Researcher: The target is a metallopeptidase family protein from Clostridia, and the site spans helices, strands and the loops between them. The binder is an antibody Fv.

Target sequence: MDAFPSINEILEILNEIAEEIPGEFFRRLNKGIILLPDYKLHKNSKDPNKLYVMGEYSSDITGRQIRIYYGSLKKVYHDMPLEILKVKLKDVLLHEFTHHLESLAGENNLEIKDATALAKYMENDF

Starting Fv: VH: QVQLVQSGAEMKKPGASVKVSCKASGYTSTKDTFHWVRQAPGQGLEWMGWISPSNGETNYAQKFQDWVTMTRDTSINTAYMELRLRSDDTAVYYCARSPPPLRGLLIDDWGQGTLVTVSS VL: DIQMTQSPSFLSASVGDRVTITCRASQGIEKFLAWYQQKPGKAPKLLIYAAEVLHRGVPSRFGGSGSGTEFTLTISSLQPEDFATYYCQQSLEVSLTFGPGTKVEIK

Predicted structure:
């Protein structure tokens, strides 16, 4: 009965996933991706049906960042087999990259081709 | 087990420029961010800026904005910091990296440092 | 910019003592805080990130805690090799800032 992977083990899995993502998708992600130890509740979360934020995209005057919440992952994916967990972690990370690319497209930096390419990558990944 | 090896110590006069190199070996990623941090003798750490290895984007601390240029050569896994020197720029200059992209602004691996001495 | 302060600036302790170092940020930084150890003539070494997570290979006698504006580094049983200056660093904002350092000496 093994516990949920440690924060450093989750970090390594997320690093492996991030290395598969094309380098151009990291454009202007100057604050990178960070794995935080806490859980975070969604603002609309209500007891007893708590809603956990597993990832979020942040953009402010100092830059752009993807945040992943280890505590939330643990709450939501407790006891999940490792192979399934890796798939879920990739989904969480790519969801936040979608927000990143949508934010860049709002600045008129992306063509429709780039948005389509991301959508196809997400469908055919792995 | 990334190793960052920096170029050797330099002695310069005010008004000259210095270009410090930082070669990465071992694990490397096109998504790593390289930082430059300096430390004047007997003083604390001062962040100078960073460069993204994937596209060359830079962010400089305001103090250094018109004085420093950070570059890289991905073909040899080497980052460079070039600084126009003033008399108070004597320091050890460190390169460091934020390895893999999931560390955000975290500085993990450090080079050995390069002493730059500025004397009239 | 986010200013970081540390206390004490200097402390003297015996081998085996519990040592506590405090770091304060000028504004809330959540858990975006790292701790570094630097020995004389050496590059800094990452000890703790995200306020509380031990970096790989760091001895378990080191621990971190805190959130928001106040953070602590604790050494539960000081060893001779722990003589160093310890720096905190905020990682919330791009203009990264370090605390001024806390020098730890053996009594």
């Amino acid at each position: 009965m093994d516990a949920f992977p440690s924060i450093n083990e989750i970090l390594e899995i997320l690093n492996e996933i991030a290395e598969e993502i094309p380098g151009e998708f990291f454009r202007r992600l100057n604050k990178g991706i960070i794995l935080l130890p806490d859980y975070k509740l969604h603002k609309n979360s209500k007891d007893p049906n708590k809603l956990y934020v597993m990832g979020e995209y942040s953009s402010d005057i100092t830059g752009r960042q993807i945040r992943i919440y280890y505590g939330s992952l643990k709450k939501v994916y407790h006891d999940m087999p490792l192979e399934i967990l890796k798939v879920k972690l990739k989904d969480v990370l790519l969801h936040e990259f979608t927000h990143h690319l949508e934010s860049l497209a709002g600045e008129n930096n992306l063509e429709i081709k780039d948005a389509t390419a991301l959508a196809k990558y997400m469908e055919n990944d792995f | 087990q990334v190793q960052l090896v920096q170029s050797g110590a330099e002695m310069k006069k005010p008004g000259a420029s210095v270009k410090v190199s930082c070669k990465a070996s071992g694990y490397t990623s096109t998504k790593d961010t390289f930082h430059w941090v300096r430390q004047a003798p007997g003083q604390g750490l001062e962040w100078m800026g960073w460069i993204s290895p994937s596209n060359g984007e830079t962010n400089y601390a305001q103090k250094f904005q018109d004085w420093v240029t950070m570059t890289r050569d991905t073909s040899i896994n080497t980052a460079y910091m070039e600084l126009r020197l003033r008399s108070d720029d004597t320091a050890v200059y460190y390169c460091a990296r934020s390895p893999p992209p999931l560390r955000g602004l975290l500085i993990d691996d450090w080079g050995q440092g390069t002493l730059v001495t500025v004397s009239s | 910019d986010i200013q970081m302060t540390q206390s004490p600036s200097f402390l003297s302790a015996s081998v085996g003592d519990r040592v506590t170092i405090t770091c304060r940020a000028s504004q809330g930084i959540e858990k975006f805080l790292a701790w570094y150890q630097q020995k004389p003539g050496k590059a800094p070494k990452l000890l703790i990130y995200a306020a509380e997570v031990l970096h790989r290979g760091v001895p378990s006698r080191f621990g971190g805690s805190g959130s928001g504006t106040e953070f602590t580094l604790t050494i539960s049983s000081l060893q001779p090799e722990d003589f160093a200056t310890y720096y905190c660093q905020q990682s919330l904002e791009v203009s990264l800032t370090f605390g001024p350092g806390t020098k730890v000496e053996i009594k």

Modeller: Every structure and binding outcome here is predicted, and none is measured. Antibody residues carry HC or LC for heavy or light chain, while unprefixed residues belong to the target. Numbering runs sequentially along each chain. Each trial starts from the best design so far, the parent sequence.

Researcher: What do HC W50Y and LC R56W do?

Modeller: They are predicted to diminish binding, so neither is kept. HC W50 in CDR-H2 rests against target N30, which the smaller tyrosine hardly reaches. In CDR-L2, tryptophan contacts target N8, E9 and E12, but replaces the salt bridge to E12 with a hydrogen bond. Either loss could outweigh the added surface.

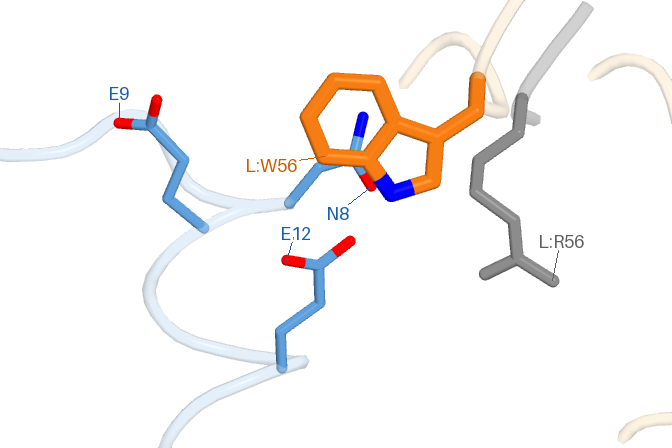
LC R56W near target N8, E9 and E12, with the old side chain gray, the new one orange and target residues blue. Each close-up shows one of several predicted models, with close polar atoms joined by dashes; the text counts only contacts that most of the models share.

Researcher: How about HC N55Y with HC P100S?

Modeller: Predicted affinity is higher, and both enter the parent sequence. In CDR-H2, asparagine only grazes the target, whereas the larger tyrosine lies against E24 and R27. In CDR-H3, serine turns proline's simple contact with target N15 into a hydrogen bond, suiting that polar amide. Either mutation could be responsible.

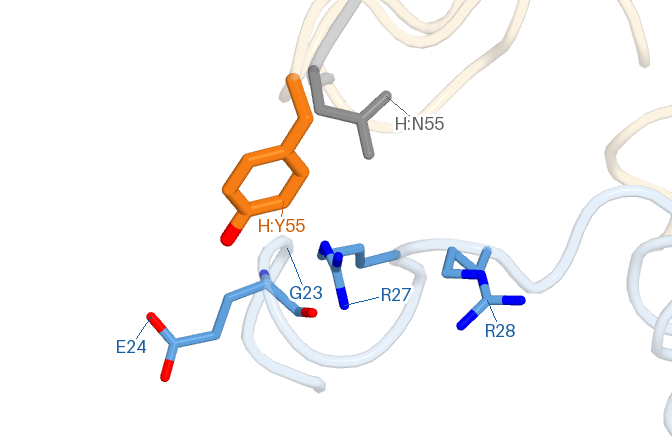
HC N55Y with target G23, E24, R27 and R28.

Researcher: And LC E30L with LC V53L?

Modeller: That design is expected to be a much weaker binder and is dropped. Leucine in CDR-L1 cannot keep glutamate's salt bridge to target R67. In CDR-L2, LC L53 retains target I7 but loses P37, and neighboring LC L54 loses its backbone hydrogen bond to N8. The longer side chain may unsettle that loop.

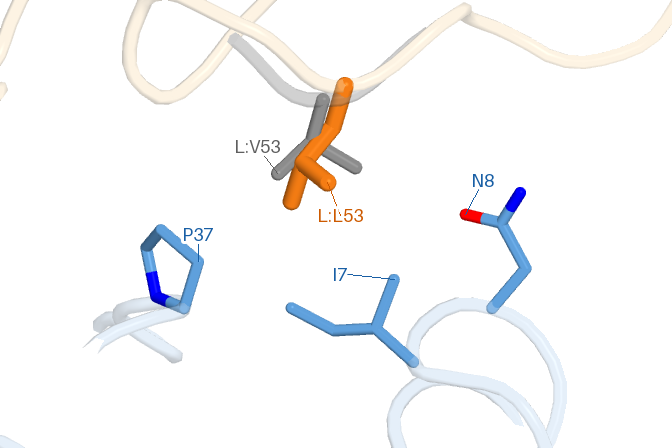
LC V53L with target I7, N8 and P37.

Researcher: What happens with HC P101V and HC R103H in CDR-H3?

Modeller: The pair is predicted to boost binding and is carried forward. Both old residues merely brush target I33 in the parent sequence. Valine nestles among L11, L14, N15 and I33, a largely hydrophobic patch, and makes a backbone hydrogen bond to N15. Histidine settles against G32. Nearby, HC S100 gains a backbone hydrogen bond to N15 and HC L105 reaches I34, suggesting that the whole loop fits more closely.

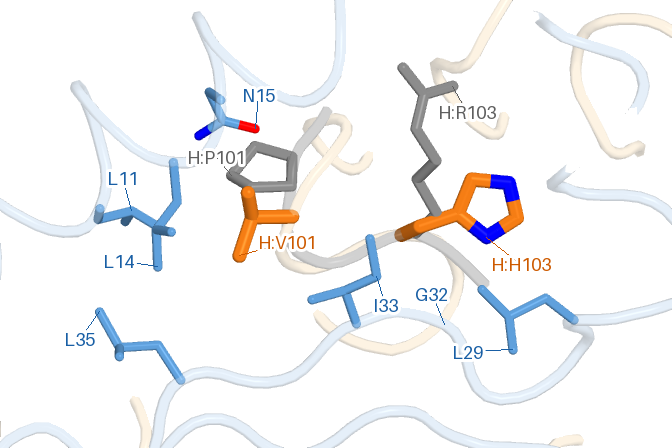
HC P101V and HC R103H with target L11, L14, N15, G32 and I33.

Researcher: Suppose the reversion HC Y55N comes with HC D108E.

Modeller: Predicted affinity is far lower, so the parent sequence stays. Asparagine gives up tyrosine's close contacts with target E24 and R27, and HC L105 loses I34. Neither acid at HC 108 in CDR-H3 touches the target consistently, though an indirect effect on the loop is possible.

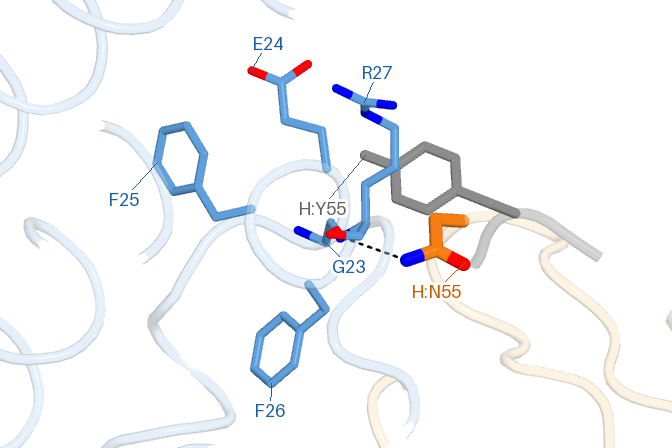
HC Y55N with target G23, E24, F26 and R27.

Researcher: What about LC R56P and LC E93Y?

Modeller: A weaker binder is expected, and both are discarded. LC R56 only skims target N8 and E12 in this parent sequence, and proline sits against N8. In CDR-L3, tyrosine trades a faint contact with K31 for one with T62. Elsewhere, HC S100 loses its backbone hydrogen bond to N15 and LC V94 loses N30, which may explain the decline.

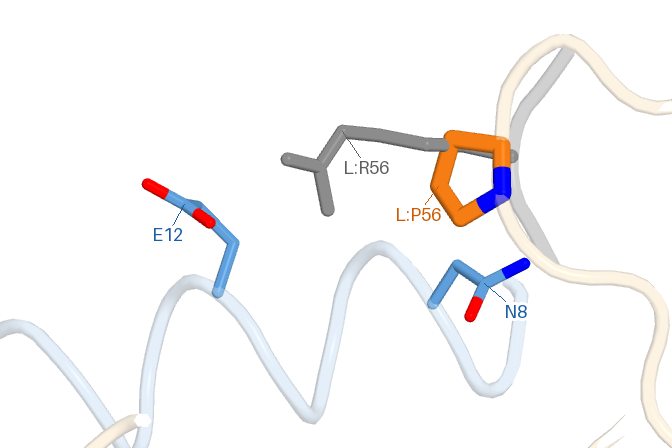
LC R56P with target N8 and E12.

Researcher: How do HC L106G, LC F32L and LC E93G fare together?

Modeller: They are predicted to boost binding, and all three join the parent sequence. In CDR-L1, phenylalanine covers target I34, L36, Q65 and R67, while leucine keeps only hydrophobic I34. HC 106 in CDR-H3 has no lasting contact before or after, and LC 93 still just grazes K31. Around them, HC P99 gains N15, HC H103 gains K31, and LC V94 shifts from N30 and K31 to T62. Smaller residues may let the loops resettle, but no single mutation can take the credit.

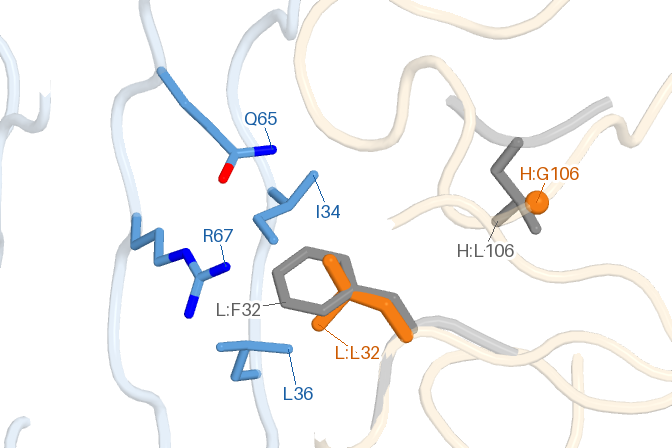
LC F32L and HC L106G with target I34, L36, Q65 and R67.

Researcher: And HC H103R plus HC L105S?

Modeller: These are predicted to diminish binding sharply and are not kept. Arginine retains target G32 and hydrogen-bonds to the N30 backbone, but loses histidine's contact with K31, perhaps because its positive charge suits a neighboring lysine poorly. Small, polar serine largely abandons leucine's hydrophobic contacts with I34 and L36.

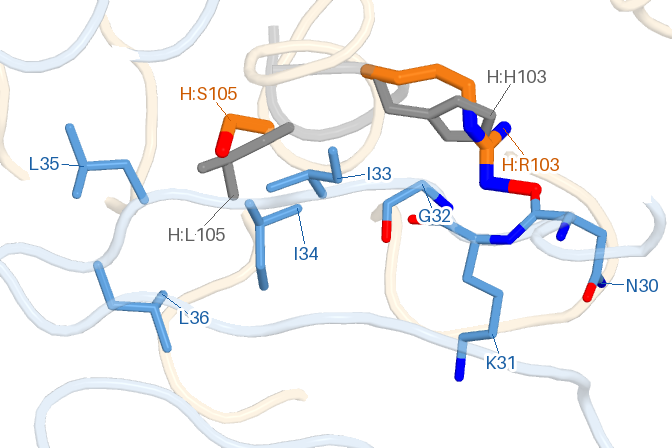
HC H103R and HC L105S with target residues N30 through L36.

Researcher: What comes of HC S100V, LC Y49L and LC V94Q?

Modeller: Predicted affinity is lower, and none is retained. Valine exchanges serine's backbone hydrogen bond to target N15 for one to I33 and a contact with F26. In the framework, LC Y49 hydrogen-bonds to N8 and leans on L11, while the shorter leucine, lacking a hydroxyl, does neither. Glutamine in CDR-L3 loosens the contact with T62. Any of these losses could contribute.

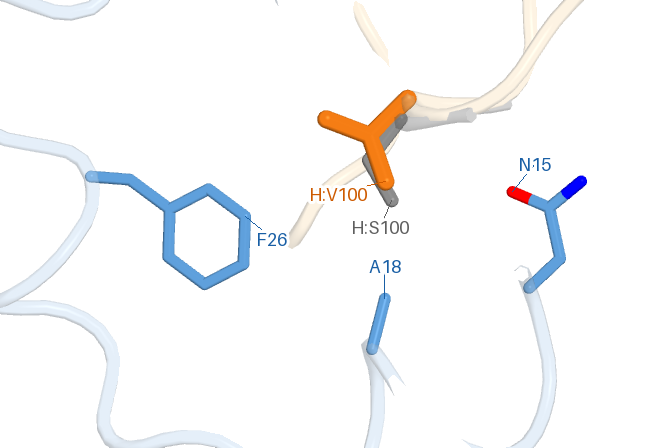
HC S100V with target N15, A18 and F26.

Researcher: What if HC L105S is paired with HC Y55N?

Modeller: Predicted affinity is about the same, and the parent sequence stands. Serine again withdraws from target I34 and L36, and asparagine from E24 and R27, so those contacts look dispensable here. That points toward HC H103R as the costly partner of HC L105S earlier. It also raises suspicion of HC D108E, although that trial has a different parent sequence.

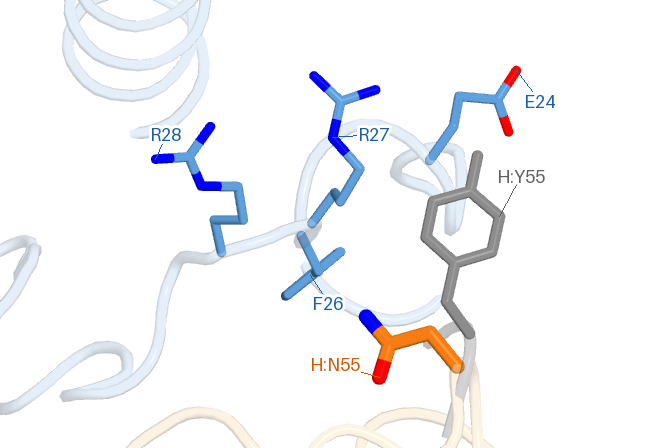
HC Y55N with target E24, F26, R27 and R28.

Researcher: What follows from HC Y55V with LC L32W?

Modeller: This is expected to be a far weaker binder, so both are dropped. Valine keeps target R27 but loses E24. Tryptophan keeps I34 and adds Q65, yet HC P99 loses N15 and HC L102 loses its backbone pairing with I33. Since HC 55 has just tolerated a smaller residue, the bulky tryptophan is the likelier cause, perhaps by displacing CDR-H3.

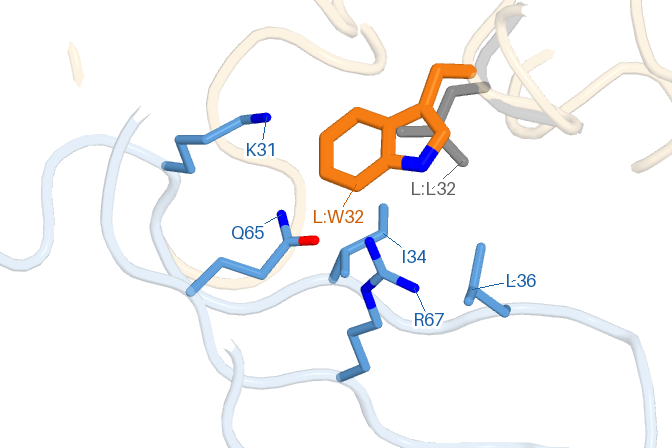
LC L32W with target K31, I34, L36, Q65 and R67.

Researcher: How about HC S100R, HC V101P and LC V53S?

Modeller: Together they are predicted to diminish binding greatly and are set aside. Arginine touches target F26 in place of serine's bond to N15. Proline still touches N15, but gives up L11, L14 and I33, along with valine's backbone hydrogen bond, plausibly because it has no backbone NH. Serine at LC 53 keeps I7 and loses P37. HC L102 again loses its pairing with I33, suggesting a poorly seated CDR-H3.

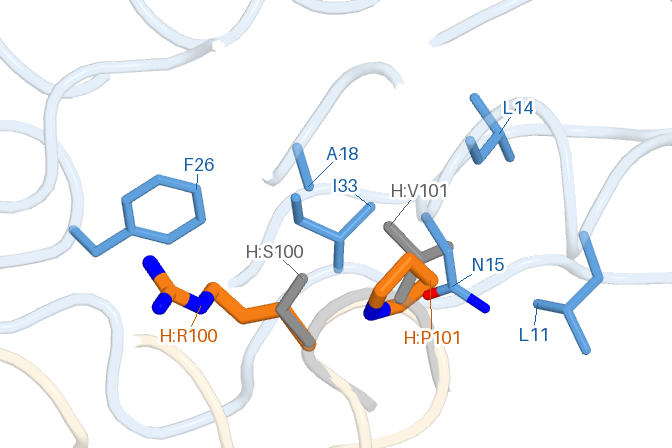
HC V101P and HC S100R with target L11, L14, N15, A18, F26 and I33.

Researcher: And the two reversions, HC Y55N and HC S100P?

Modeller: Binding is predicted to change little, leaving the parent sequence in place. Asparagine again pulls back from target E24 and R27, and HC L102 loses L11. Proline loses the hydrogen bond to N15 but rests on N15 and A18 and bonds to the I33 backbone, which may compensate. The pair's earlier advantage seems to depend on the surrounding sequence.

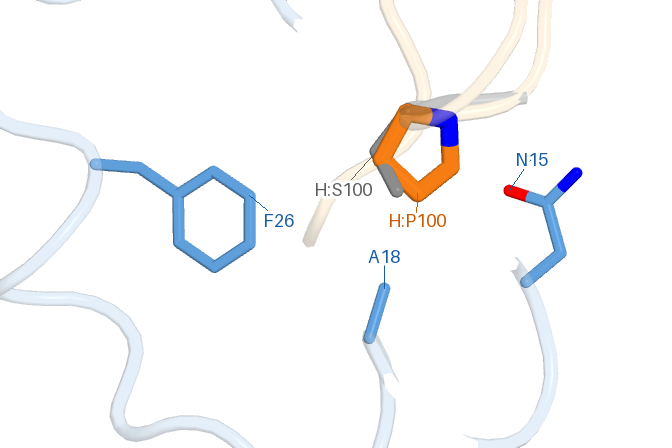
HC S100P with target N15, A18 and F26.

Researcher: What do HC Y27V and LC Y49W do?

Modeller: An equally strong binder, roughly, is expected, and neither is adopted. In CDR-H1, valine loses only a faint contact with target E19. Tryptophan forfeits the hydrogen bond to N8 but keeps L11 and adds I7 and L35, so extra hydrophobic contact may offset the lost bond.

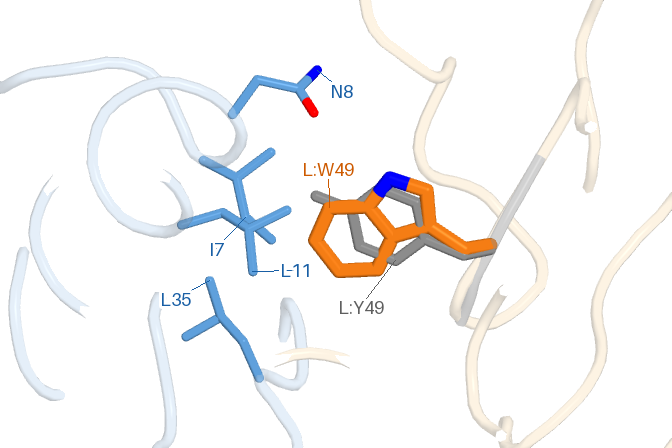
LC Y49W with target I7, N8, L11 and L35.

Researcher: Suppose HC S54L comes with LC E30N.

Modeller: Predicted affinity holds about level, so the parent sequence stays. In CDR-H2, leucine settles against target G23, which serine only skims. Asparagine loses the salt bridge to R67. Either leucine compensates or that bridge matters little, which would implicate LC V53L in the earlier trial with LC E30L.

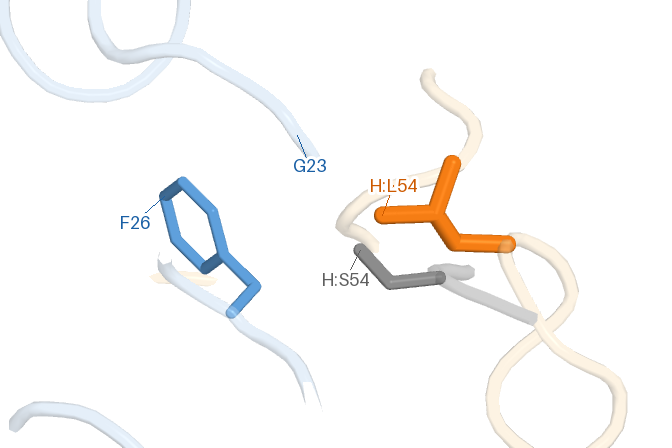
HC S54L with target G23 and F26.

Researcher: What about HC V101I and LC Y49L?

Modeller: Predicted affinity is much lower, and both are discarded. Isoleucine keeps valine's contacts and adds target A18, but its neighbors shift: HC P99 loses N15, HC L102 trades L11 for a backbone bond to L35, and HC H103 trades K31 for I7. Leucine at LC 49 again loses N8 and L11. The missing aromatic ring, crowding by isoleucine, or both could be responsible.

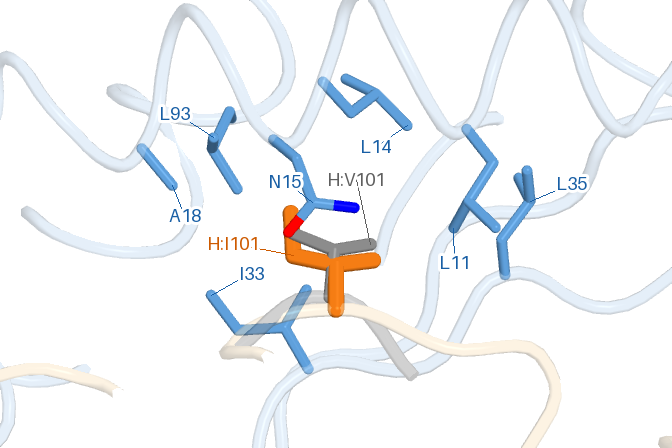
HC V101I with target L11, L14, N15, A18, I33 and L35.

Researcher: Which design is best overall?

Modeller: The one carrying HC N55Y, HC P100S, HC P101V, HC R103H, HC L106G, LC F32L and LC E93G. Its predicted affinity is far higher than the starting design's, and its interface is modelled with confidence.

Final Fv: VH: QVQLVQSGAEMKKPGASVKVSCKASGYTSTKDTFHWVRQAPGQGLEWMGWISPSYGETNYAQKFQDWVTMTRDTSINTAYMELRLRSDDTAVYYCARSPSVLHGLGIDDWGQGTLVTVSS VL: DIQMTQSPSFLSASVGDRVTITCRASQGIEKLLAWYQQKPGKAPKLLIYAAEVLHRGVPSRFGGSGSGTEFTLTISSLQPEDFATYYCQQSLGVSLTFGPGTKVEIK

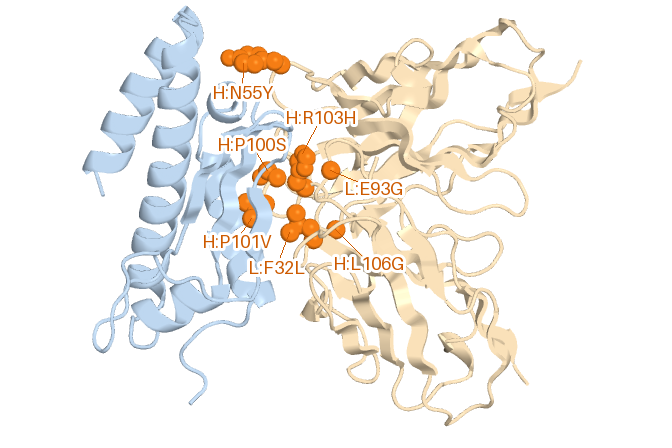
The whole final complex, with the target pale blue, the binder pale orange and side chains that differ from the start as orange spheres.

Researcher: So what does this target want from a binder?

Modeller: The predictions favor a CDR-H3 seated between helix and strand: a compact hydrophobic valine at HC 101 against target L11, L14 and I33, backbone hydrogen bonds to N15 and I33, and histidine at HC 103 beside K31 and G32. On the light chain, they favor an aromatic ring at LC 49 against L11, valine at LC 53 between I7 and P37, and a modest hydrophobic residue at LC 32 against I34. HC 55, HC 105 and LC 30 look more forgiving, and HC 100 appears to accept serine or proline.

They disfavor designs with proline at HC 101, arginine at HC 103, leucine at LC 49, tryptophan at LC 32, or leucine or serine at LC 53. Because every trial combines mutations, these preferences for single positions remain inferences.